User: What surface does this nanobody cover on its target, a polymerase nucleotidyl transferase domain-containing protein from unclassified Candidatus Micrarchaeota?

Target: MASKADLSIARKFKSELAKRIPLTKMILFGSRAHGKSGKESDFDFIIVSPKFKKMEWCDRSIRLYDCWKPLIPIDMLCYDPDEFEKYKKSLSTVKQAVEQGIVV

Starting nanobody: EVQLVESGGGLVQPGGSLRLSCAASGFTFSDYYMSWVRQAPGKGLEWVSYISDSSSDINYADSVKGRFTISRDNSKNTLYLQMNSLRAEDTASYYCARLDLGSFDDDVWGQGTLVTVSS

Folding the sequences together gives this model.
Amino acid sequence: MASKADLSIARKFKSELAKRIPLTKMILFGSRAHGKSGKESDFDFIIVSPKFKKMEWCDRSIRLYDCWKPLIPIDMLCYDPDEFEKYKKSLSTVKQAVEQGIVV
Amino acid sequence: EVQLVESGGGLVQPGGSLRLSCAASGFTFSDYYMSWVRQAPGKGLEWVSYISDSSSDINYADSVKGRFTISRDNSKNTLYLQMNSLRAEDTASYYCARLDLGSFDDDVWGQGTLVTVSS
Repeated sequence: MASKADLSIARKFKSELAKRIPLTKMILFGSRAHGKSGKESDFDFIIVSPKFKKMEWCDRSIRLYDCWKPLIPIDMLCYDPDEFEKYKKSLSTVKQAVEQGIVV
Repeated sequence: EVQLVESGGGLVQPGGSLRLSCAASGFTFSDYYMSWVRQAPGKGLEWVSYISDSSSDINYADSVKGRFTISRDNSKNTLYLQMNSLRAEDTASYYCARLDLGSFDDDVWGQGTLVTVSS
């Protein structure tokens, strides 16, 4: 289970993202979601928004790093809602995040 | 000048219904995705719903699915949000937004309309 500190960080990030994009869903997954994180572990998020429909994959996360304030590494998997619905059934990483992650 | 003007907010009891309207002007309404966003007192922004230009792509936040319905009338340049089964946690200022897909910084927002759900 994620720590209260890590959940607070995730919720602040969600608040910053919501100022930039219509944030359909955000999932914290990986070691931080399971409580097995060291202080140097990455934060791993799935971020869902219609804003990504007209963006190339590599462009989706670049401008969102400005919303991430902690000095902790972050990985973002950015999907549009249609991609998310498709991939949560077909990609093991996304399926595991939906099943075992924390909706923020 | 692009303008979005929300209306229809007010005081309603839990379990009640309200219909919000957003009158759009200064752009070709039928070319844009539109969205509703809300902000509860003292809290951050929360996305509520969006609708595509043709109404063929509609999505809702989990917190409102099954209770809220977004729609639009392109002949009247108007966006709607039908809110049913209202709860105290739905209390917020509701903003209409024109979405600029593929951009993070070019959305246009209205001034908001206040919805208060209280017994």

Advisor: It covers a lysine-rich patch of loops, helices and a strand, including target Pro22, Thr24, Pro50 and Lys51. The nanobody meets it with its three binding loops, chiefly CDR3, and some framework residues. Numbering runs sequentially along each chain, without an antibody scheme. All structures and binding changes here are computed, and none is confirmed by measurement.

User: What do Leu101Tyr and Asp105Trp in CDR3 do?

Advisor: Computed binding goes down. Leu101 rests against target Pro50 and Lys54, while Asp105 only grazes target Arg20 and Arg63. The design has no reliable predicted placement, so what the larger rings do is unclear. The starting sequence stays.

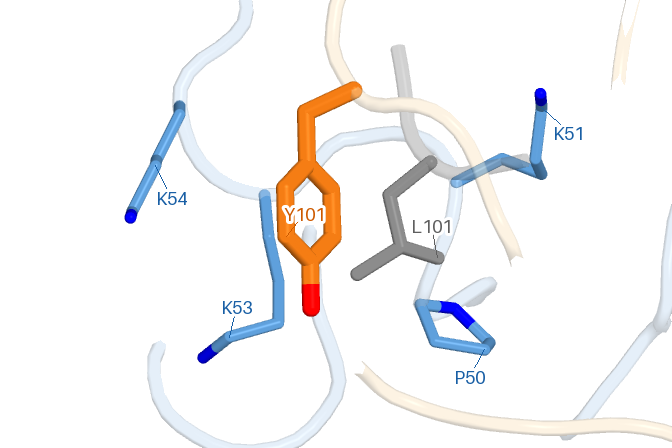
Leu101Tyr, with the old side chain gray, the new one orange, and target Pro50, Lys51, Lys53 and Lys54 blue. Throughout, dashed lines are the polar contacts of just the one model drawn; only those that persist from model to model count as bonds in the text.

User: And Asp105Trp with Asp107Trp?

Advisor: Computed binding goes down sharply, with no dependable bound structure. This removes two negative charges from CDR3, including the one that forms a salt bridge from Asp107 to target Lys51. That is plausibly costly against such a basic surface.

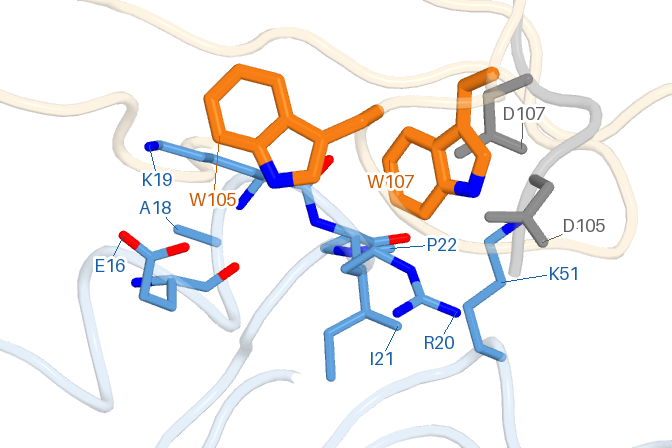
Asp105Trp and Asp107Trp, laid onto the earlier pose, with target Lys19, Arg20, Pro22 and Lys51.

User: What about Gly102Ile and Ser103Gln, in the middle of that loop?

Advisor: They send computed binding far down. Both original residues make backbone hydrogen bonds with target Lys51, in glycine's case main chain to main chain. Branched isoleucine may restrict a loop shape that glycine allows, but the design cannot be placed well enough to tell.

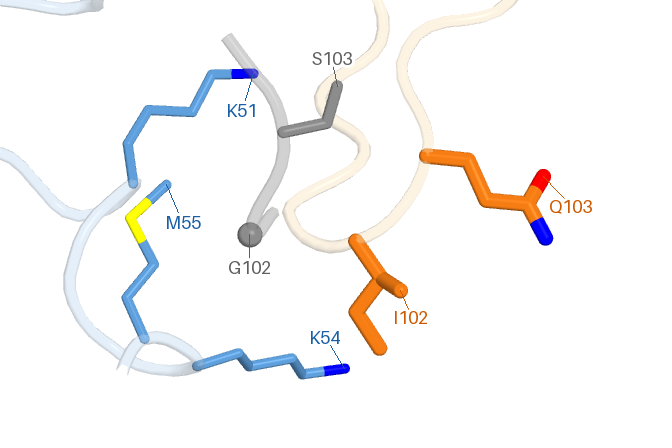
Gly102Ile and Ser103Gln, overlaid on the earlier pose, with target Lys51, Lys54 and Met55.

User: How does Tyr50Phe in CDR2 fare with Leu99Asn in CDR3?

Advisor: Computed binding goes down a long way. Binder Tyr50 lies against target Pro50, and Leu99 against target Pro22. One replacement removes a hydroxyl, and the other makes a nonpolar contact residue polar. Either could matter, and the new arrangement is uncertain.

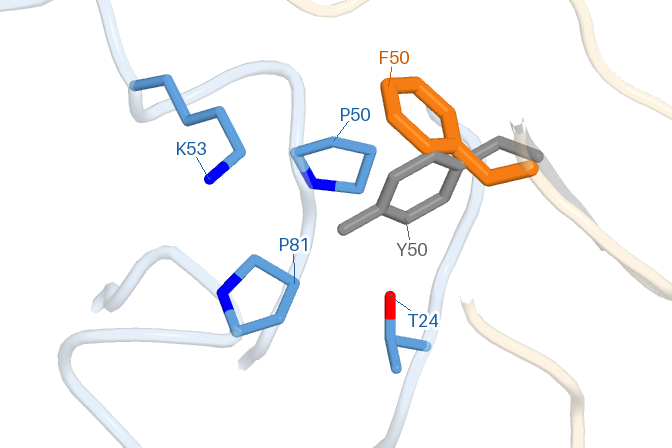
Tyr50Phe, superimposed on the earlier pose, with target Thr24, Pro50, Lys53 and Pro81.

User: Suppose Leu99Asn comes with Leu101Tyr instead?

Advisor: Again computed binding goes down steeply, without a trustworthy placement. The two leucines cover target Pro22, Pro50 and Lys54. Both designs containing Asn99 fare poorly, which suggests an amide suits the proline ring less than leucine does, though neither isolates it.

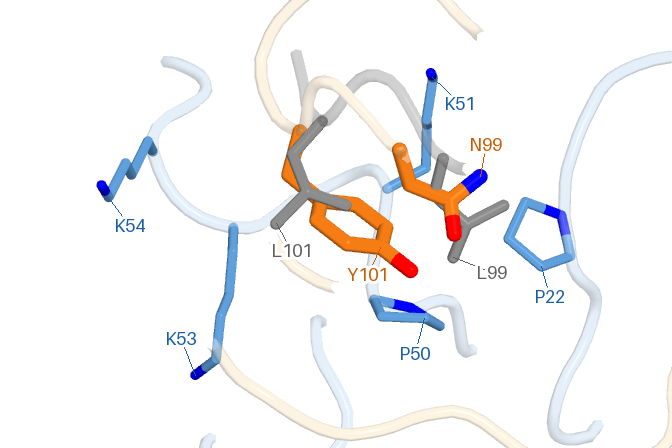
Leu99Asn and Leu101Tyr with target Pro22, Pro50 and Lys54.

User: What happens with Met34Asp in CDR1 and Leu99Phe?

Advisor: Computed binding goes up, making this the best design so far. Phe99 keeps leucine's contact with target Pro22 and also reaches Pro50 and Lys51. Binder Leu45 gains target Ala18 and binder Tyr50 gains target Thr24, while binder Phe104 loses target Phe52. The broader nonpolar ring is a plausible cause, since position 34 has no steady target contact before or after, but an indirect effect of Asp34 remains possible. Both replacements carry forward.

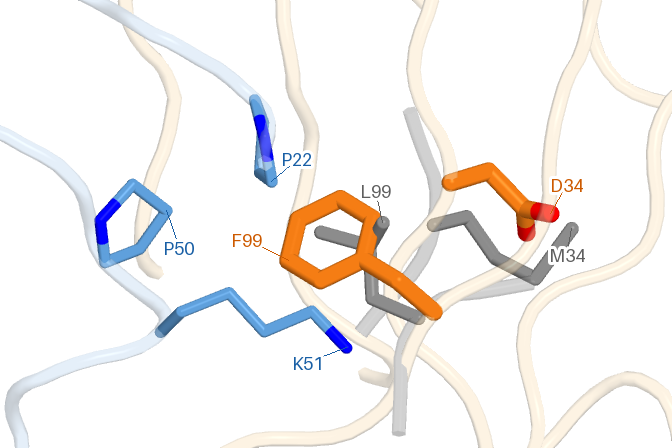
Leu99Phe and Met34Asp with target Pro22, Pro50 and Lys51.

User: From there, what do Phe99Tyr and Asp100Pro do?

Advisor: Computed binding goes down, so neither stays. Tyr99 retains only target Pro22, and Pro100 merely brushes target Lys51, where aspartate makes a backbone hydrogen bond. Binder Gly102 also loses its bond to Lys51, perhaps because proline constrains the loop. New contacts from binder Tyr33 to target Pro50 and binder Trp109 to target Lys19 apparently do not compensate.

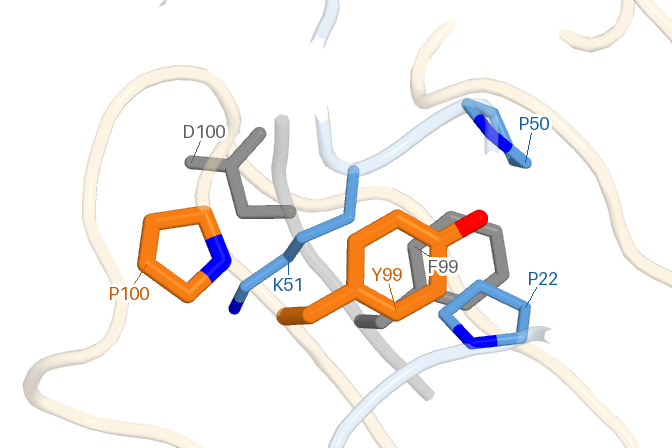
Phe99Tyr and Asp100Pro with target Pro22, Pro50 and Lys51.

User: What about Tyr50Phe with Ser103Met?

Advisor: Computed binding goes down heavily, and no convincing complex emerges. Tyr50 now touches target Thr24 and Pro50, while Ser103 has its backbone bond with target Lys51. Both positions lose a hydroxyl and one gains bulk, but these effects cannot be separated.

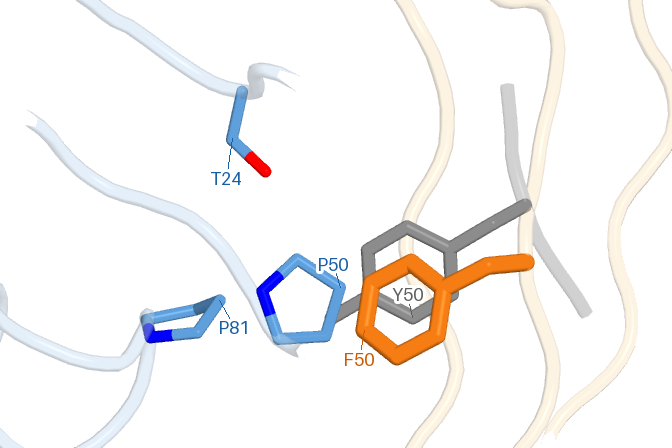
Tyr50Phe with target Thr24, Pro50 and Pro81.

User: And Asp57Ser in CDR2 with Ser103Asp?

Advisor: This pair takes computed binding down. In the best design so far, Asp57 forms a salt bridge with target Lys53, whereas serine makes no lasting contact. Asp103 keeps the backbone bond with target Lys51, and the framework gains contacts with target Ser15 and Lys19. The lost charge pair is therefore the likelier explanation.

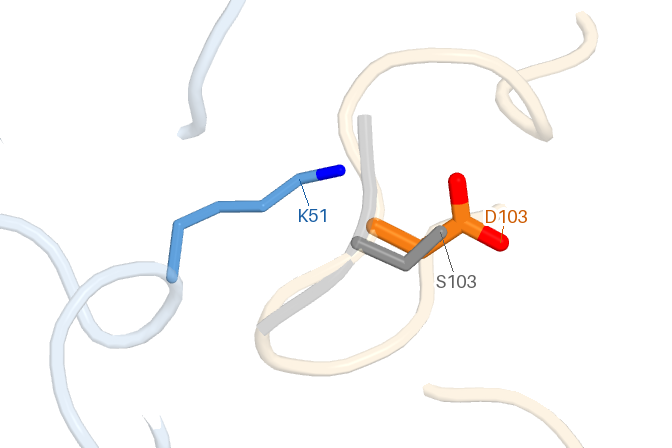
Ser103Asp with target Lys51.

User: How do Asp57Tyr and Leu101Lys compare?

Advisor: Computed binding goes far down. The acid that pairs with target Lys53 disappears, and a positive charge replaces the leucine lying against target Pro50, Lys53 and Lys54. Repulsion is a reasonable inference, though there is no reliable structure to show it.

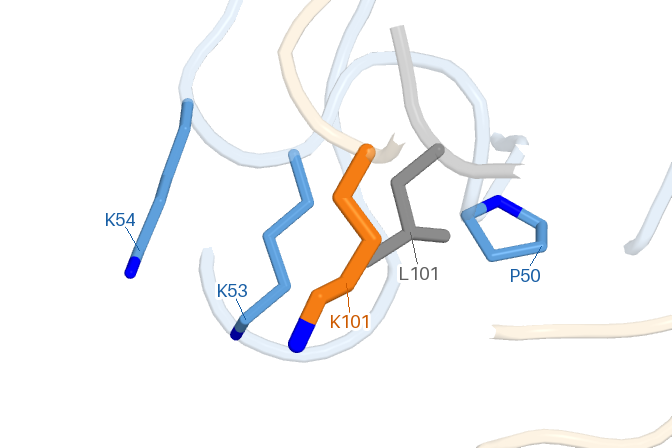
Leu101Lys with target Pro50, Lys53 and Lys54.

User: What comes of Tyr50Leu with Phe104Met in CDR3?

Advisor: Computed binding goes down markedly, leaving the placement unresolved. Phe104 nestles among target Ile21, Met55, Arg63 and Leu64, and Tyr50 covers target Thr24 and Pro50. Leucine and methionine are nonpolar but may not fill the space as flat rings do.

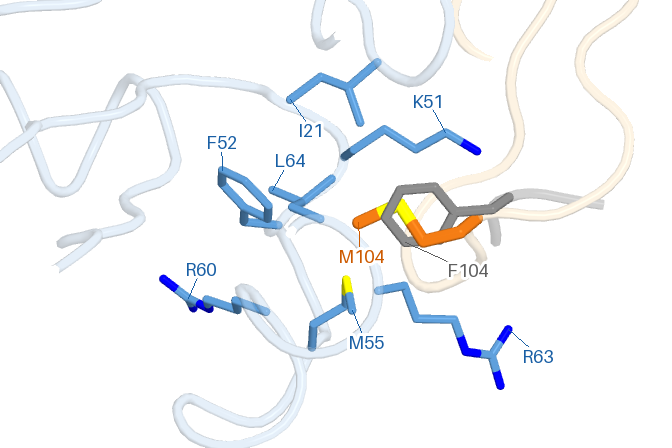
Phe104Met with target Ile21, Met55, Arg63 and Leu64.

User: What about Tyr33Leu in CDR1 and Asp100Gln?

Advisor: With these, computed binding goes up, and both join the best design so far. Tyr33 has no steady contact at this stage, whereas Leu33 meets target Pro50, a natural partner for a nonpolar side chain. Gln100 preserves the backbone bond with target Lys51. Binder Asp31 gains a salt bridge to target Lys54, and binder Leu45 a backbone bond with target Ser15. Meanwhile binder Phe99 trades target Pro50 and Lys51 for Arg20, and binder Leu101 leaves Pro50. With so much shifting, neither replacement earns the credit alone.

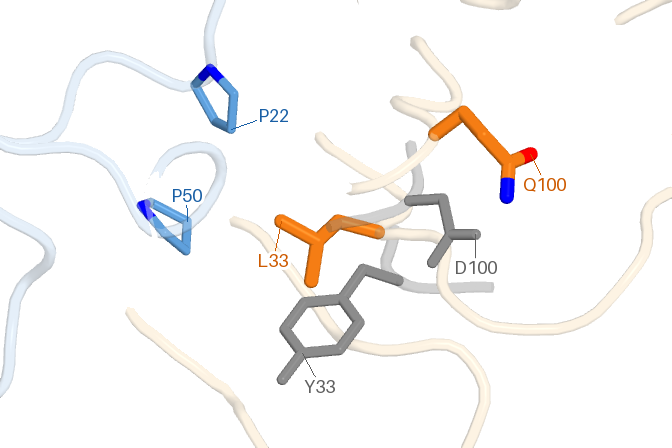
Tyr33Leu and Asp100Gln with target Pro22 and Pro50.

User: What follows from Asp31Gly, Leu33Val and Ser35Thr in CDR1, plus Ser54Asp in CDR2?

Advisor: Computed binding goes up, and all four carry forward. Val33 keeps target Pro50, and Thr35, with its extra methyl, settles against target Pro22, which serine only skims. Binder position 54 makes no steady contact either way. However, Gly31 gives up the salt bridge to target Lys54, binder Trp47 loses target Pro22 and Leu23, and binder Leu45 loses its bond with target Ser15. A snugger fit at the prolines may help, but the contacts do not fully explain the gain.

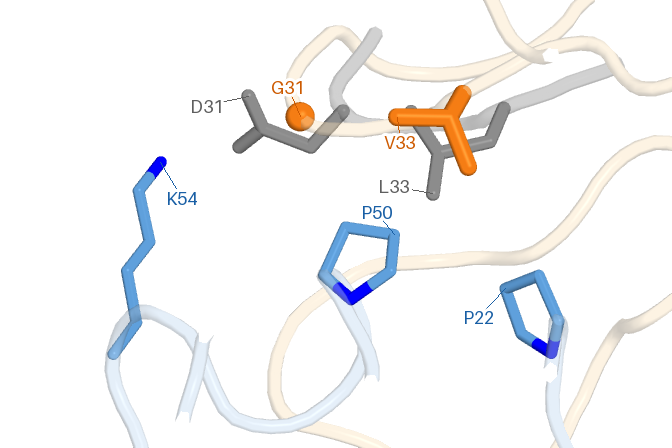
Leu33Val and Asp31Gly with target Pro22, Pro50 and Lys54.

User: And Phe104Tyr together with Asp107Trp?

Advisor: Computed binding goes down sharply. Tyr104 keeps the ring's contacts with target Lys51, Met55, Arg63 and Leu64 and adds a hydrogen bond to the backbone of target Arg60. Trp107 touches target Pro22 but forfeits the salt bridge to Lys51, and binder Val33 loses target Pro50. Both designs with Trp107 fall steeply, which points toward the lost bridge without clearing Tyr104.

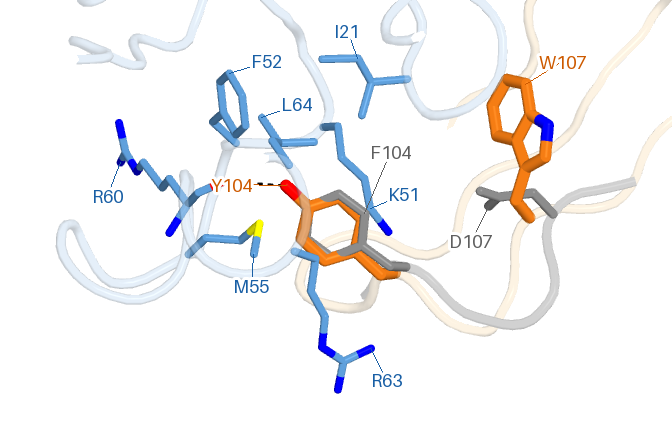
Phe104Tyr and Asp107Trp with target Lys51, Met55, Arg60, Arg63 and Leu64.

User: How does Tyr50Asn do with Ser103Met?

Advisor: It drives computed binding far down, with no credible placement. Tyr50 by now spans target Thr24, Pro50 and Pro81, a surface that small, polar asparagine probably cannot cover. Met103 might also disturb the backbone bond with target Lys51.

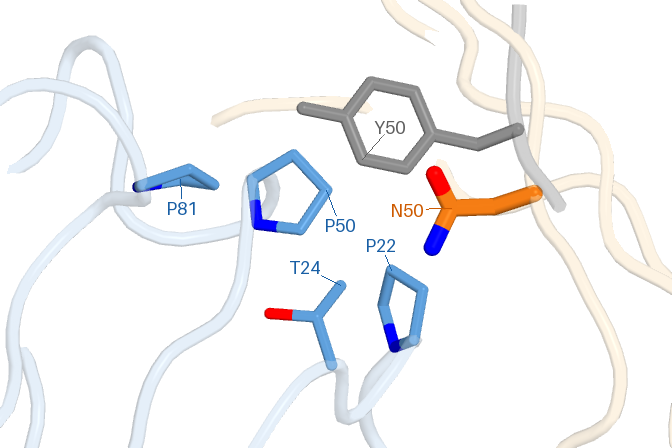
Tyr50Asn with target Pro22, Thr24, Pro50 and Pro81.

User: What if Gly31Asp, Val33Tyr, Asp34Met and Gln100Asp restore those starting residues?

Advisor: Computed binding goes down greatly against the best design so far. Tyr33 only grazes target Pro50 and Lys53, where valine sits firmly on Pro50, and binder Phe99 loses target Ile21. Asp31 and Met34 make no steady contact, and Asp100 keeps the backbone bond with target Lys51. The drop comes even though binder Trp47 regains target Pro22 and Leu23 and binder Asp62 pairs with target Lys25. A compact residue at 33 may fit better, but it is not isolated here.

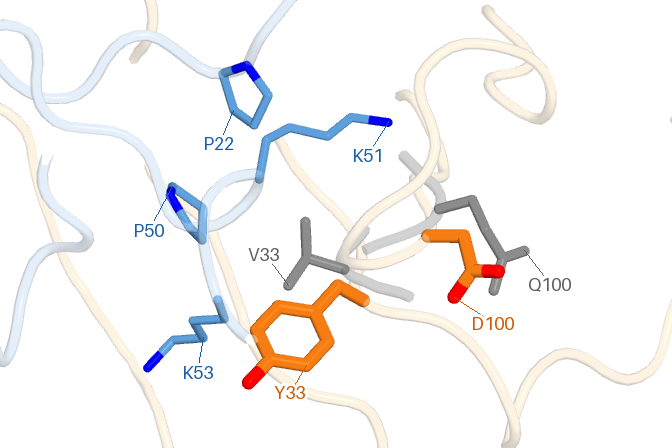
Val33Tyr and Gln100Asp with target Pro22, Pro50, Lys51 and Lys53.

User: What do Phe99Glu and Leu101Gly do?

Advisor: Computed binding goes down by a wide margin, and the bound arrangement is uncertain. Phe99 lies on target Ile21 and Pro22, nonpolar partners that probably suit glutamate poorly. Leu101 now only brushes target Pro50, Lys51 and Lys53, though glycine could loosen the loop.

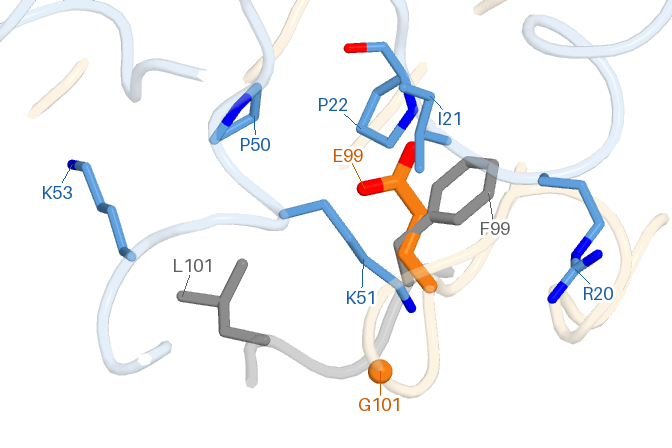
Phe99Glu and Leu101Gly, laid onto the earlier pose, with target Ile21, Pro22, Pro50 and Lys51.

User: Which design is best overall?

Advisor: It carries Asp31Gly, Tyr33Val, Met34Asp, Ser35Thr, Ser54Asp, Leu99Phe and Asp100Gln. Its computed binding is far above the start's, and its predicted interface is moderately confident.

Final nanobody: EVQLVESGGGLVQPGGSLRLSCAASGFTFSGYVDTWVRQAPGKGLEWVSYISDDSSDINYADSVKGRFTISRDNSKNTLYLQMNSLRAEDTASYYCARFQLGSFDDDVWGQGTLVTVSS

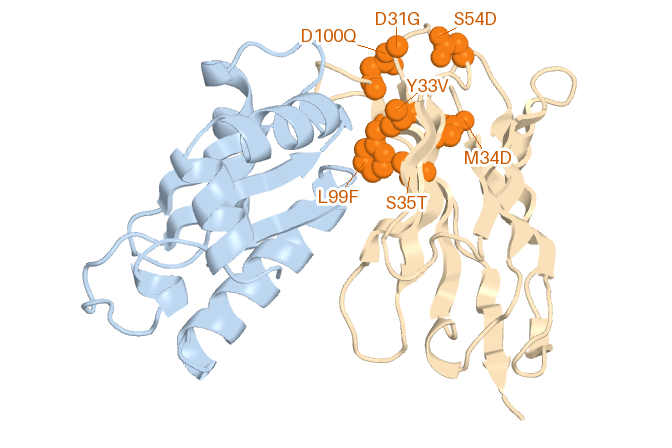
The whole final complex, with the target pale blue, the binder pale orange, and side chains that differ from the start as orange spheres.

User: So what does this target want from a binder?

Advisor: The predictions favor nonpolar cover for the target's prolines: a compact side chain such as Val33 on Pro50, Thr35 and aromatic Phe99 on Pro22, and Tyr50 across Thr24, Pro50 and Pro81. Binder Phe104 supplies a ring against target Met55, Arg63 and Leu64, while framework Leu45, Trp47 and Trp109 extend the cover to target Ala18, Lys19 and Thr24.

They also favor acids facing the basic residues, pairing binder Asp57, Asp105 and Asp107 with target Lys53, Arg63 and Lys51 respectively. That same Lys51 anchors CDR3 through backbone hydrogen bonds with binder Gln100, Gly102 and Ser103.

Because replacements come in groups, individual preferences remain inferences. With that limit, the predictions argue against removing those acids, replacing Tyr50, Leu101 or Phe104, putting polar groups at 99, or introducing proline at 100 or bulk at 102 and 103.